Designing an antibody Fv against a bacterial EVE domain-containing protein

The site on this bacterial EVE domain-containing protein posed a problem of polar recognition. It consisted mostly of loops, in which acidic and basic side chains, exposed backbone and a pair of tryptophans shared one surface. Covering such a surface displaces water, so a binder has to offer replacement partners while fitting an uneven shape.

Target sequence: MAYWLVKSEPDAWSWDQQVKAGAKGTEWTGVRNHTAKLNLMKMKKGDRAFFYHSNEGKNIVGIVEIAREHHPDPTAEAGTPWVVVDIKALEPVPKPVSLEDIKKEPKLKDMALIKLSRLSVQPVTADEWKIVCKMGGVKA

Starting Fv: VH: QITLKESGPTLVKPTQTLTLTCTFSGFSISTSFFRVSWIRQPPGKALEWLALINSNDKTTNNPSLKSRLTVTKDTSKNQVVLTMTNMDPVDTATYYCARLLWGSGFHYWGQGTLVTVSS VL: DIQMTQSPSSLSTSVGDRVTITCRASQGIDYYLAWYQQKPGKAPKLLIYEVDYLESGVASRFSGSGSGTDFTFTISSLQPEDVATYFCQQYKSTPYTFGQGTKLEIK

In silico complex, binder last:
Amino acid sequence: MAYWLVKSEPDAWSWDQQVKAGAKGTEWTGVRNHTAKLNLMKMKKGDRAFFYHSNEGKNIVGIVEIAREHHPDPTAEAGTPWVVVDIKALEPVPKPVSLEDIKKEPKLKDMALIKLSRLSVQPVTADEWKIVCKMGGVKA
Amino acid sequence: QITLKESGPTLVKPTQTLTLTCTFSGFSISTSFFRVSWIRQPPGKALEWLALINSNDKTTNNPSLKSRLTVTKDTSKNQVVLTMTNMDPVDTATYYCARLLWGSGFHYWGQGTLVTVSS
Amino acid sequence: DIQMTQSPSSLSTSVGDRVTITCRASQGIDYYLAWYQQKPGKAPKLLIYEVDYLESGVASRFSGSGSGTDFTFTISSLQPEDVATYFCQQYKSTPYTFGQGTKLEIK
């Protein structure tokens, strides 16, 4: 099982909207960064990701599961390399974990959320996952 | 092929209501993360953002025009509709619909439609 | 509202020259900044998003830089087909706003 983080602007697609999508989940459309695309292509069904509210929120608010592995982005031109995965809400993070709190945690200093602040789809190590879950009150 | 196409009247009289339609081809507007804006450009002037509609039908209007603008979606026709009330000659512009991709700006634009407001 | 101030308003230079256009936001916009090219009678075309990411199919002579409030758009070697008006645009918060444009001409 691999761990990830996905970013969404709450005004574009919020955690509440992801929860309302239910077990069907959603296609994670609109990724147009090549590194983020390659990360989507590495995801496997059953992998987990932190749902991060970017822009105004700047906090981890939920956990999603990869429900379907990568396939062509239906909102992209044919013949382009852009892909999506399908994600579904798994559980909320009871105490949302802010970017500021993550920056203050020495064991998270190398986390991609800090090091690659502009990347919308990122890997998270198993150790980082456990630390962030503990900070957020998520039962491991 | 993804296209956006604006349609509607090219001439309206002052005080009339303008209705413009943006028709999408190549993907469904019922997709998650859907965000579309209406943007206008008076001849020789800067672009002005008018309004936004997202996947859950939430809309945001430019505060300077707030009460004049209504944006709706018709998913059965794959269309987004702008209604703008009380047109005035200063509203003469080319009107565009454009799809906003998060973190990435307006990647897809319609060709635009010139709307002239005169008596 | 976040105002975008672009300079210069017009620029005339020679084929092969380096072109620099600047854009200033009235408050911080992080990296939510795009650059567009617009030719007469045409819709804007996205060239650069997130300050410095090149849109698919856009020539590598186009580039962007900056952060926060101060941003720069560069054409490393001007080509005849680059004659157009160029706009910056913020998409950090609504109302989204555009610079007034820079009209680029060849001497």
């Amino acid at each position: 099982m691999a761990y990830w983080l996905v970013k969404s602007e709450p005004d574009a697609w919020s955690w509440d909207q992801q929860v309302k999508a239910g077990a069907k989940g959603t296609e994670w459309t609109g990724v147009r960064n090549h590194t983020a695309k390659l990360n989507l292509m590495k995801m496997k069904k059953g992998d987990r990701a932190f749902f991060y509210h970017s822009n105004e929120g700047k906090n981890i608010v939920g956990i999603v599961e990869i429900a379907r592995e990568h396939h062509p982005d239906p909102t992209a031109e044919a013949g382009t390399p852009w892909v999506v995965v399908d994600i579904k809400a798994l559980e909320p993070v009871p105490k949302p974990v802010s970017l500021e709190d993550i920056k203050k945690e020495p064991k998270l200093k190398d986390m991609a959320l800090i090091k690659l602040s502009r990347l919308s789809v990122q890997p998270v190590t198993a150790d980082e996952w456990k630390i962030v879950c503990k900070m957020g009150g998520v039962k491991a | 092929q993804i296209t956006l196409k604006e349609s509607g009247p090219t001439l309206v009289k002052p005080t009339q209501t303008l209705t413009l339609t943006c028709t999408f081809s190549g993907f469904s507007i019922s997709t998650s993360f859907f965000r579309v804006s209406w943007i206008r450009q008076p001849p020789g002037k800067a672009l002005e953002w008018l309004a936004l509609i997202n996947s859950n039908d939430k809309t945001t209007n430019n505060p300077s025009l707030k009460s004049r603008l209504t944006v709706t979606k018709d998913t059965s026709k794959n269309q987004v509709v702008l209604t703008m009330t009380n047109m005035d000659p200063v509203d003469t512009a080319t009107y565009y619909c454009a799809r906003l991709l998060w973190g990435s700006g307006f990647h897809y634009w319609g060709q635009g439609t010139l709307v002239t407001v005169s008596s | 509202d976040i105002q975008m101030t672009q300079s210069p308003s017009s620029l005339s230079t020679s084929v092969g020259d380096r072109v620099t256009i600047t854009c200033r936001a009235s408050q911080g916009i992080d990296y939510y900044l795009a650059w567009y090219q617009q030719k007469p009678g045409k819709a804007p075309k996205l060239l650069i998003y997130e300050v410095d990411y090149l849109e698919s199919g856009v020539a590598s002579r186009f580039s962007g830089s900056g952060s926060g409030t101060d941003f720069t758009f560069t054409i490393s070697s001007l080509q005849p087909e680059d004659v157009a008006t160029y706009f910056c645009q913020q998409y950090k918060s609504t109302p989204y706003t555009f610079g007034q444009g820079t009209k680029l001409e060849i001497k």

All structures and outcomes were computed rather than measured, with each effect resting on how a structure prediction rated the interface. Numbering is sequential along each chain and follows no antibody scheme. Binder residues are marked heavy or light. Each variant was made from, and compared with, the best design so far, called the reference.

The first mutation, heavy F33H in CDR-H1, basically pushed predicted binding nowhere. Histidine lay against target Trp13 and Trp28 as phenylalanine had, and heavy Trp102 picked up a contact with target Gly30. Either flat ring seemed able to sit beside the tryptophans. The starting design remained the reference.

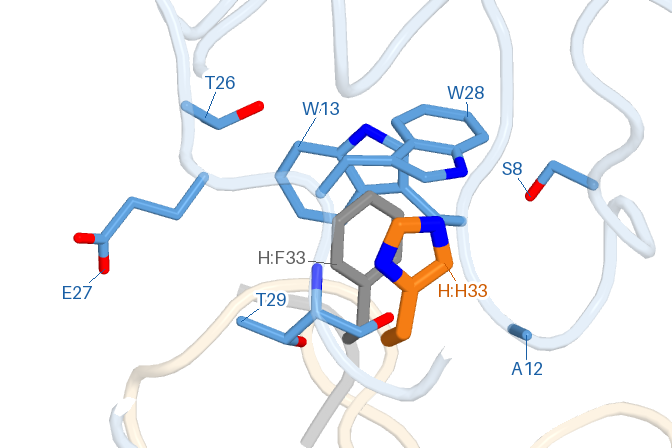
Heavy F33H beside target Trp13 and Trp28, with the old side chain in gray, the new one in orange and target residues in blue. Only one of the repeated predictions is pictured each time, with dashes for its possible hydrogen bonds; the text counts only contacts that most of the models share.

Relative to the reference, heavy T31I in CDR-H1 was predicted to bind about the same. Isoleucine kept threonine's contact with target Thr75, whose backbone gained a hydrogen bond from heavy Tyr108. The hydroxyl at heavy position 31 appeared dispensable, and the mutation was not kept.

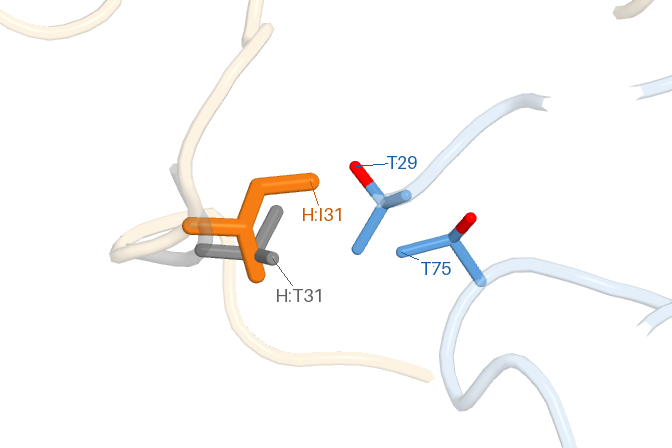
Heavy T31I with target Thr29 and Thr75.

As a variant of the reference, light Y96F in CDR-L3 was modelled as a roughly equally effective binder. Neither ring made a lasting contact with the target, so removing the hydroxyl probably changed little at the interface. Tyrosine was retained.

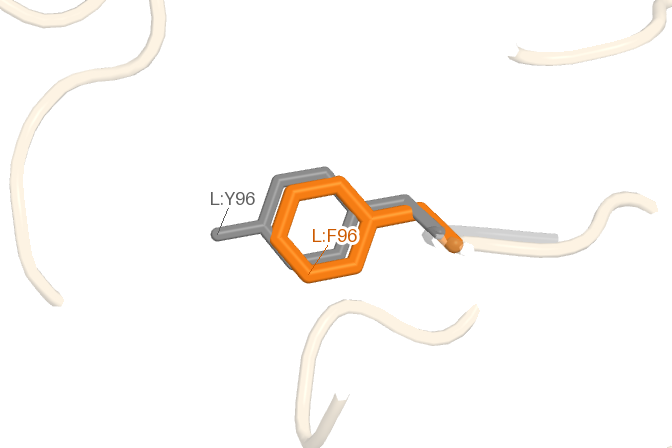
Light Y96F, with no target residue near enough to be drawn.

The predicted affinity conferred by heavy N56Q with light Y49I trailed that of the reference. In CDR-H2, glutamine touched target Gln17 as asparagine had. Light Tyr49, a framework residue, had rested on target Arg32 and hydrogen-bonded to its backbone, whereas isoleucine held no contact. Light Tyr53 moved from target Arg118 to target Asn33 and His34, and light Lys92 came near the like charge of target Lys58. Replacing a flat ring with a branched side chain may have unsettled the light chain's fit, although neither mutation was tested alone. Both were dropped.

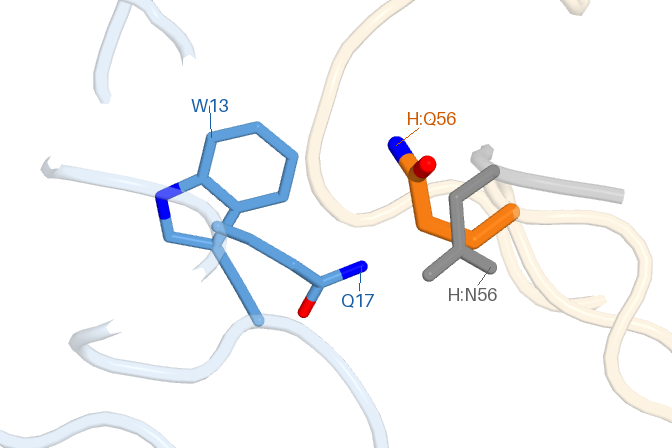
Heavy N56Q with target Trp13 and Gln17.

In the heavy T31Y variant, the computed interaction with the target was essentially preserved. Tyrosine took over the contact with target Thr75, while heavy Ile2 lost its own contact there. The position seemed to accept extra bulk without rewarding it, and threonine stayed.

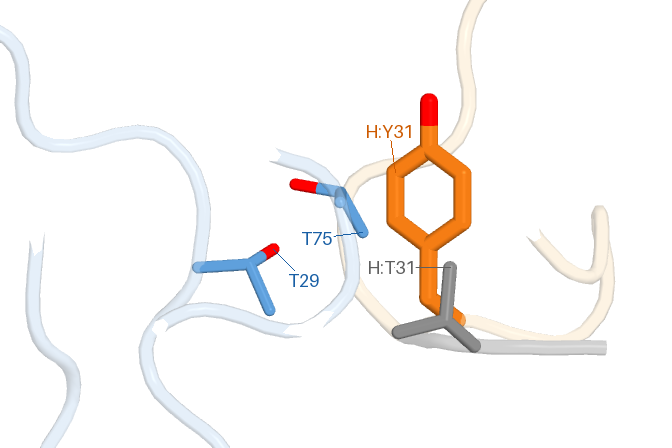
Heavy T31Y with target Thr29 and Thr75.

Light Y32E in CDR-L1 pushed predicted binding downward. Tyrosine had lain against target Asn55, but glutamate found no stable partner, and light Lys92 lost its hydrogen bonds to that same asparagine. Heavy Asn54 also traded its hydrogen bond to the backbone of target Asp11 for simple contact. The ring probably helped position the polar contacts around target Asn55, a job poorly suited to a flexible carboxylate that prefers water. The mutation was discarded.

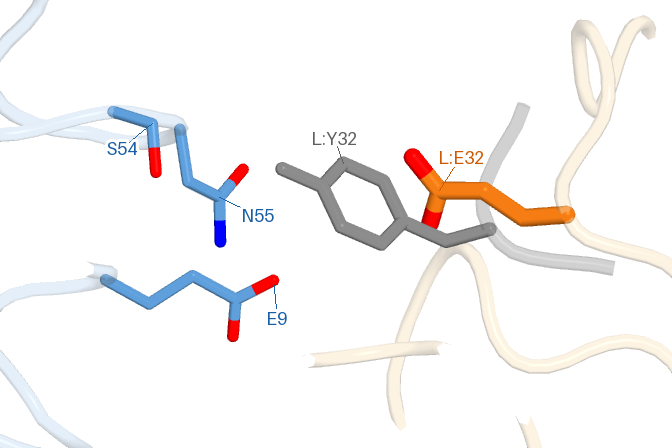
Light Y32E with target Glu9, Ser54 and Asn55.

Relative to the reference, light Y53R in CDR-L2 was expected to bind about equally well. A ring lying against target Arg118 gave way to a positive charge close to it. Repulsion might have been anticipated, and the contacts did not explain the lack of a penalty. The reference was unchanged.

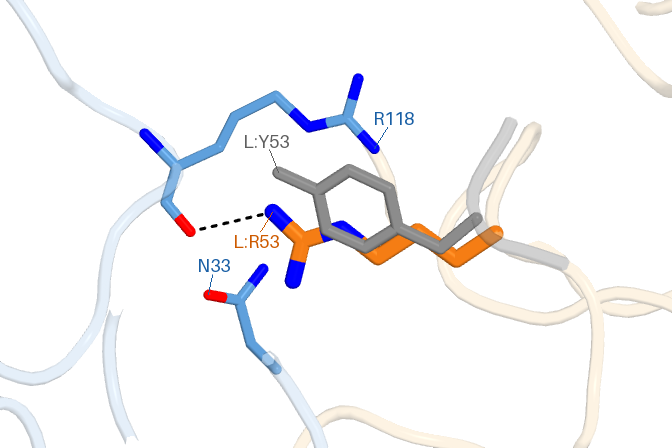
Light Y53R with target Asn33 and Arg118.

The variant combining light Y49F and light Y53W was predicted to be about as effective a binder as the reference. Phenylalanine stayed against target Arg32 but lacked the hydroxyl to bond with its backbone. Tryptophan kept the contact with target Arg118 and also reached target Asn33. Either the lost hydrogen bond mattered little or the larger ring offset it. Neither mutation was carried forward.

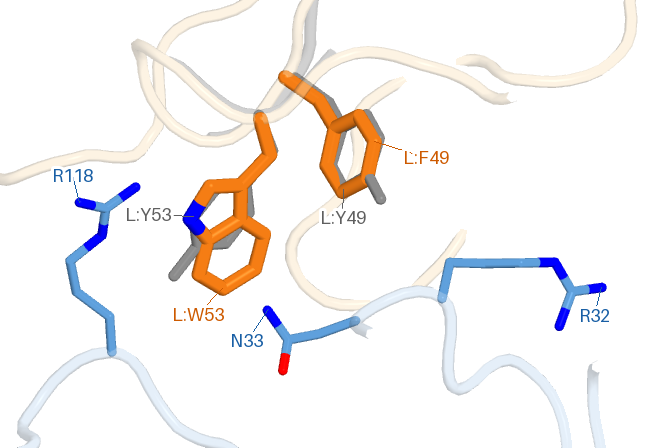
Light Y49F and Y53W with target Arg32, Asn33 and Arg118.

The modelled affinity conferred by heavy W102Q in CDR-H3 exceeded that of the reference. Tryptophan had only grazed target Ala12, Trp28, Thr29 and Gly30. Glutamine settled against target Ser8, Glu9 and Ala12 and hydrogen-bonded to the backbone of target Lys7 and Glu9, while heavy Phe33 gained a contact with target Ala12. A slim amide that can both donate and accept hydrogen bonds probably suited this exposed backbone better than a bulky indole. This variant became the reference.

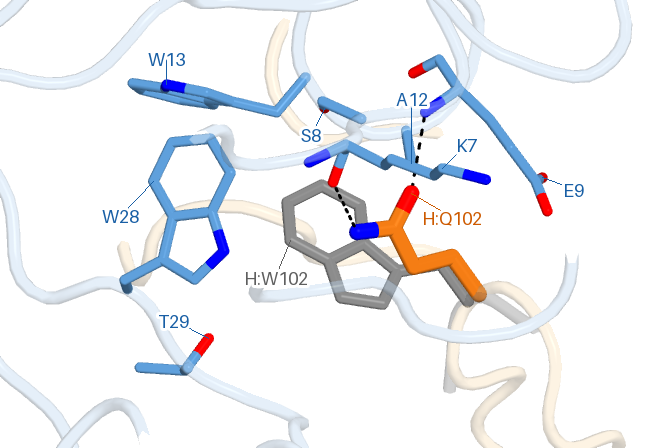
Heavy W102Q with target Lys7, Ser8, Glu9, Ala12 and Trp28.

In the variant carrying heavy T31M and light Y49H, the predicted interaction stayed near that of the new reference. Methionine extended the contact at target Thr75 to target Pro74, while histidine only brushed target Arg32 and gave up tyrosine's backbone bond. Light Glu50 lost a salt bridge to target Arg118, but heavy Arg99 and light Tyr53 gained bonds to the backbone of target Thr75 and His34, respectively. Gains and losses may have cancelled, and the pair was set aside.

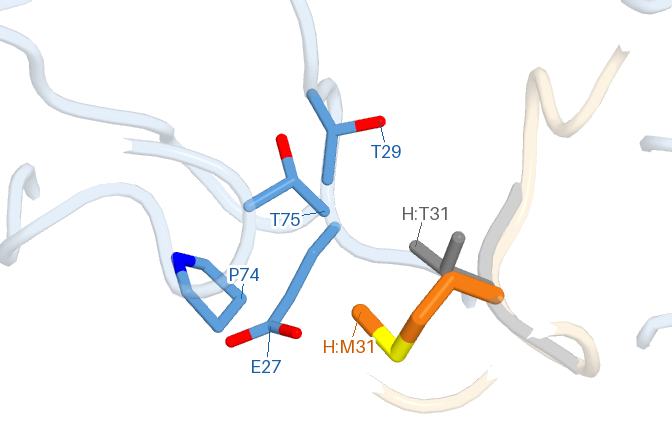
Heavy T31M with target Glu27, Thr29, Pro74 and Thr75.

Heavy G26L with light Y49W basically left computed binding where it was. Glycine in CDR-H1 had scarcely reached target Pro74, and leucine made no persistent contact. Tryptophan lost tyrosine's hydrogen bond but covered target Arg32 and Asn33, while heavy His107 came away from that arginine. Every ring tried at light position 49 had thus been tolerated, though always alongside another mutation. Neither change was kept.

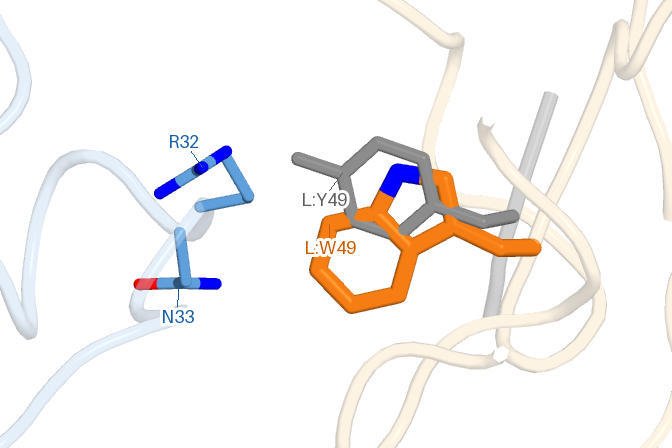
Light Y49W with target Arg32 and Asn33.

Relative to the reference, heavy R99S with heavy L101M, both in CDR-H3, was predicted to bind much the same. Serine removed a positive charge near target Arg32 but gave up arginine's hydrogen bond and contact with target Thr75. Methionine touched that threonine, whereas leucine had touched target Arg32. Relief of repulsion may have balanced the lost contacts. Heavy Gln102 also switched its backbone partners from target Lys7 and Glu9 to target Thr29, suggesting that its value did not depend on one particular set of bonds. The reference stood.

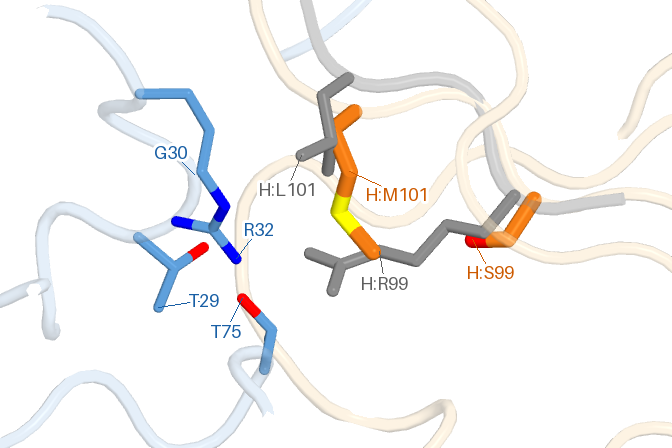
Heavy R99S and L101M with target Thr29, Gly30, Arg32 and Thr75.

As a variant of the reference, heavy K58R in CDR-H2 was a comparably effective binder in the model. Arginine formed a salt bridge with target Asp11 just as lysine had, so either positive group appeared adequate. Lysine was retained.

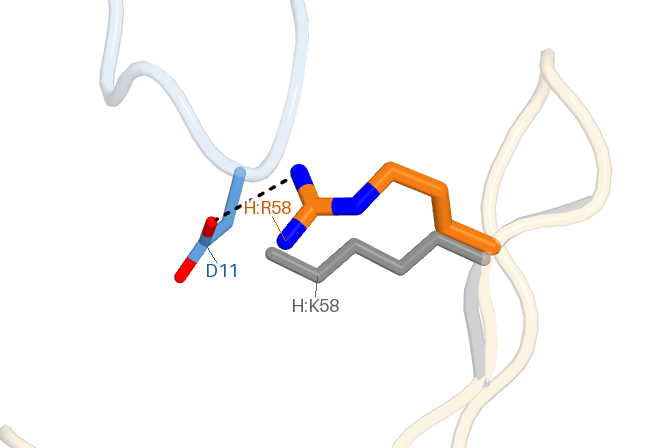
Heavy K58R with target Asp11.

The expected affinity conferred by heavy S32H in CDR-H1 fell below that of the reference. Serine had touched target Trp13, hydrogen-bonded to the backbone of target Glu27 and used its own backbone to bond with target Thr29. Histidine lay against target Trp13 and Thr26 but made neither bond, and heavy Ser55 and Asn56 lost their hold on target Gln17. The larger side chain probably kept the loop from seating closely. The mutation was dropped.

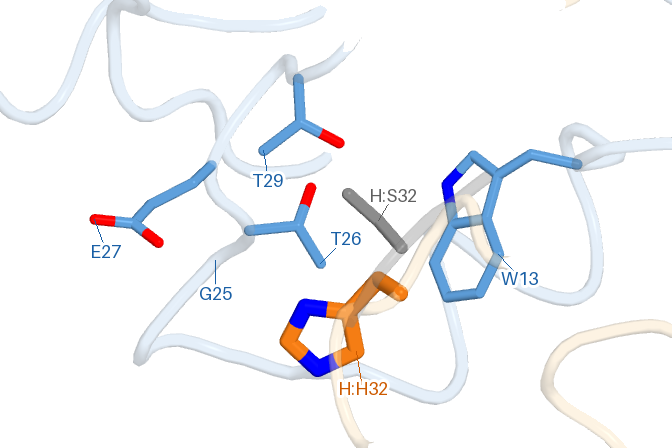
Heavy S32H with target Trp13, Thr26, Glu27 and Thr29.

In the variant combining heavy H107E and light T94Y, the predicted interaction was strengthened. In CDR-H3, histidine had rested on target Arg32, and glutamate only skimmed it without forming a salt bridge. In CDR-L3, tyrosine reached target Asp11, where threonine had held no contact. Light Asp30 gained a salt bridge to target Lys58 and heavy Phe33 reached target Thr29, while contacts around target Thr75 thinned. The added ring may have helped, as may a negative charge near target Arg32 and heavy Arg99, but the effects could not be separated. Both mutations entered the reference.

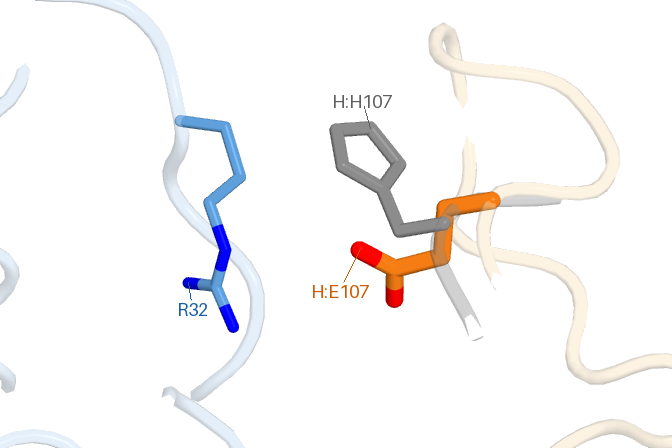
Heavy H107E with target Arg32.

Heavy R35M with light E50Q pushed predicted binding sharply downward. Methionine in CDR-H1 kept arginine's contact with target Ala12 but lost its salt bridge to target Glu9. Glutamine in CDR-L2 kept a backbone hydrogen bond to target Arg118 but lost glutamate's salt bridge there. Heavy Phe33 also left target Ser8 and Ala12, and heavy Ser55 lost its bond to target Gln17. Because both replacements were of broadly similar length to the originals, lost charge pairing was the likeliest cause, though the share of each was unknown. Both were discarded.

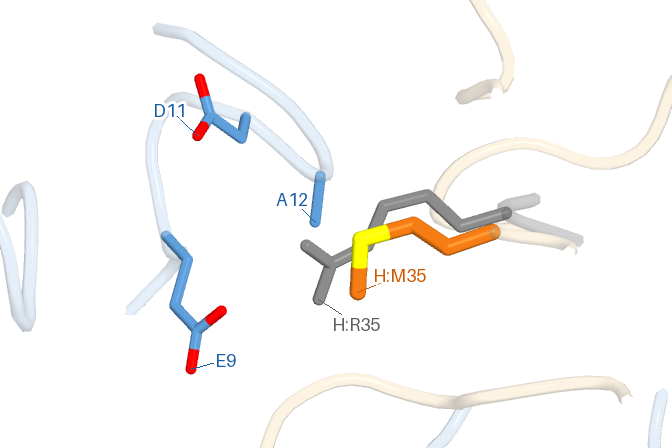
Heavy R35M with target Glu9, Asp11 and Ala12.

Relative to the reference, heavy S32L with light D52S was predicted to bind worse. Leucine touched target Trp13 and Thr26 and kept the backbone bond to target Thr29, but could not replace serine's bond to target Glu27. Neighbouring heavy Phe33 lost contact with target Ser8, Ala12 and Thr29. In CDR-L2, the salt bridge from light Asp52 to target Arg118 became a hydrogen bond from serine. Crowding at heavy position 32 would agree with the histidine result, although the lost charge could also have contributed. The pair was not adopted.

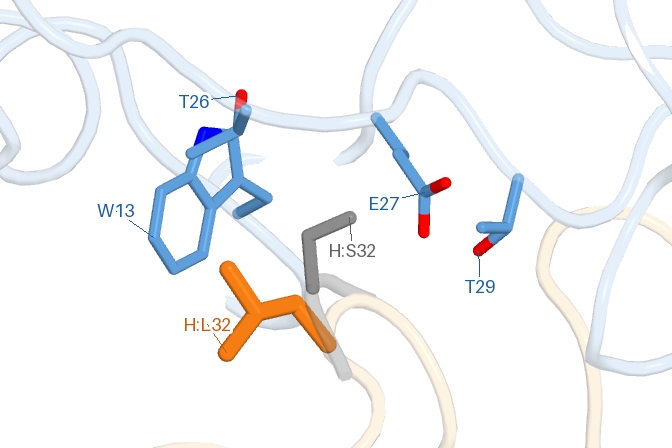
Heavy S32L with target Trp13, Thr26, Glu27 and Thr29.

The best design overall carried heavy W102Q, heavy H107E and light T94Y. It was predicted to bind far better than the starting Fv, and its interface was modelled with confidence.

Final Fv: VH: QITLKESGPTLVKPTQTLTLTCTFSGFSISTSFFRVSWIRQPPGKALEWLALINSNDKTTNNPSLKSRLTVTKDTSKNQVVLTMTNMDPVDTATYYCARLLQGSGFEYWGQGTLVTVSS VL: DIQMTQSPSSLSTSVGDRVTITCRASQGIDYYLAWYQQKPGKAPKLLIYEVDYLESGVASRFSGSGSGTDFTFTISSLQPEDVATYFCQQYKSYPYTFGQGTKLEIK

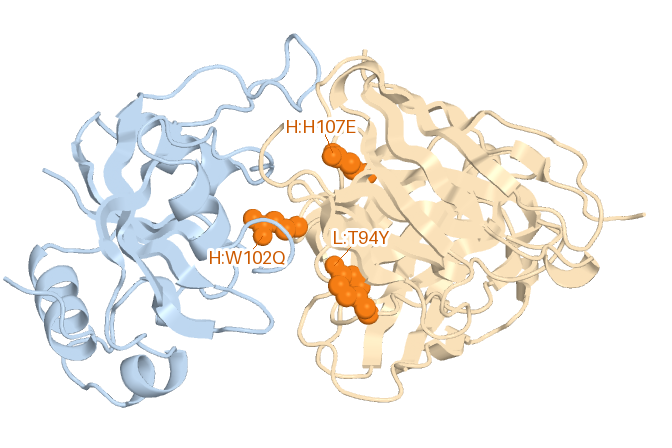
The whole final complex, with the target in pale blue, the binder in pale orange and the side chains changed from the start as orange spheres.

Taken together, the predictions favored a binder that met the target's exposed backbone with compact polar groups and its charges with opposite ones. On the heavy chain, that meant glutamine at position 102 beside target Lys7 to Ala12, serine at 32 against target Glu27 and Thr29, and a ring at 33 beside the tryptophans. Positive side chains at heavy 35 and 58 paired with target Glu9 and Asp11, while acidic ones at light 50 and 52 paired with target Arg118. The predictions also favored tyrosine at light 32 against target Asn55, probably a ring at light 49, and the combination of heavy Glu107 with light Tyr94. Heavy 31 and light 53 accepted varied side chains without evident gain. The changes to avoid, on this computed evidence, were bulk at heavy 32 or 102, a carboxylate in place of light Tyr32, and neutralizing heavy Arg35 and light Glu50 together.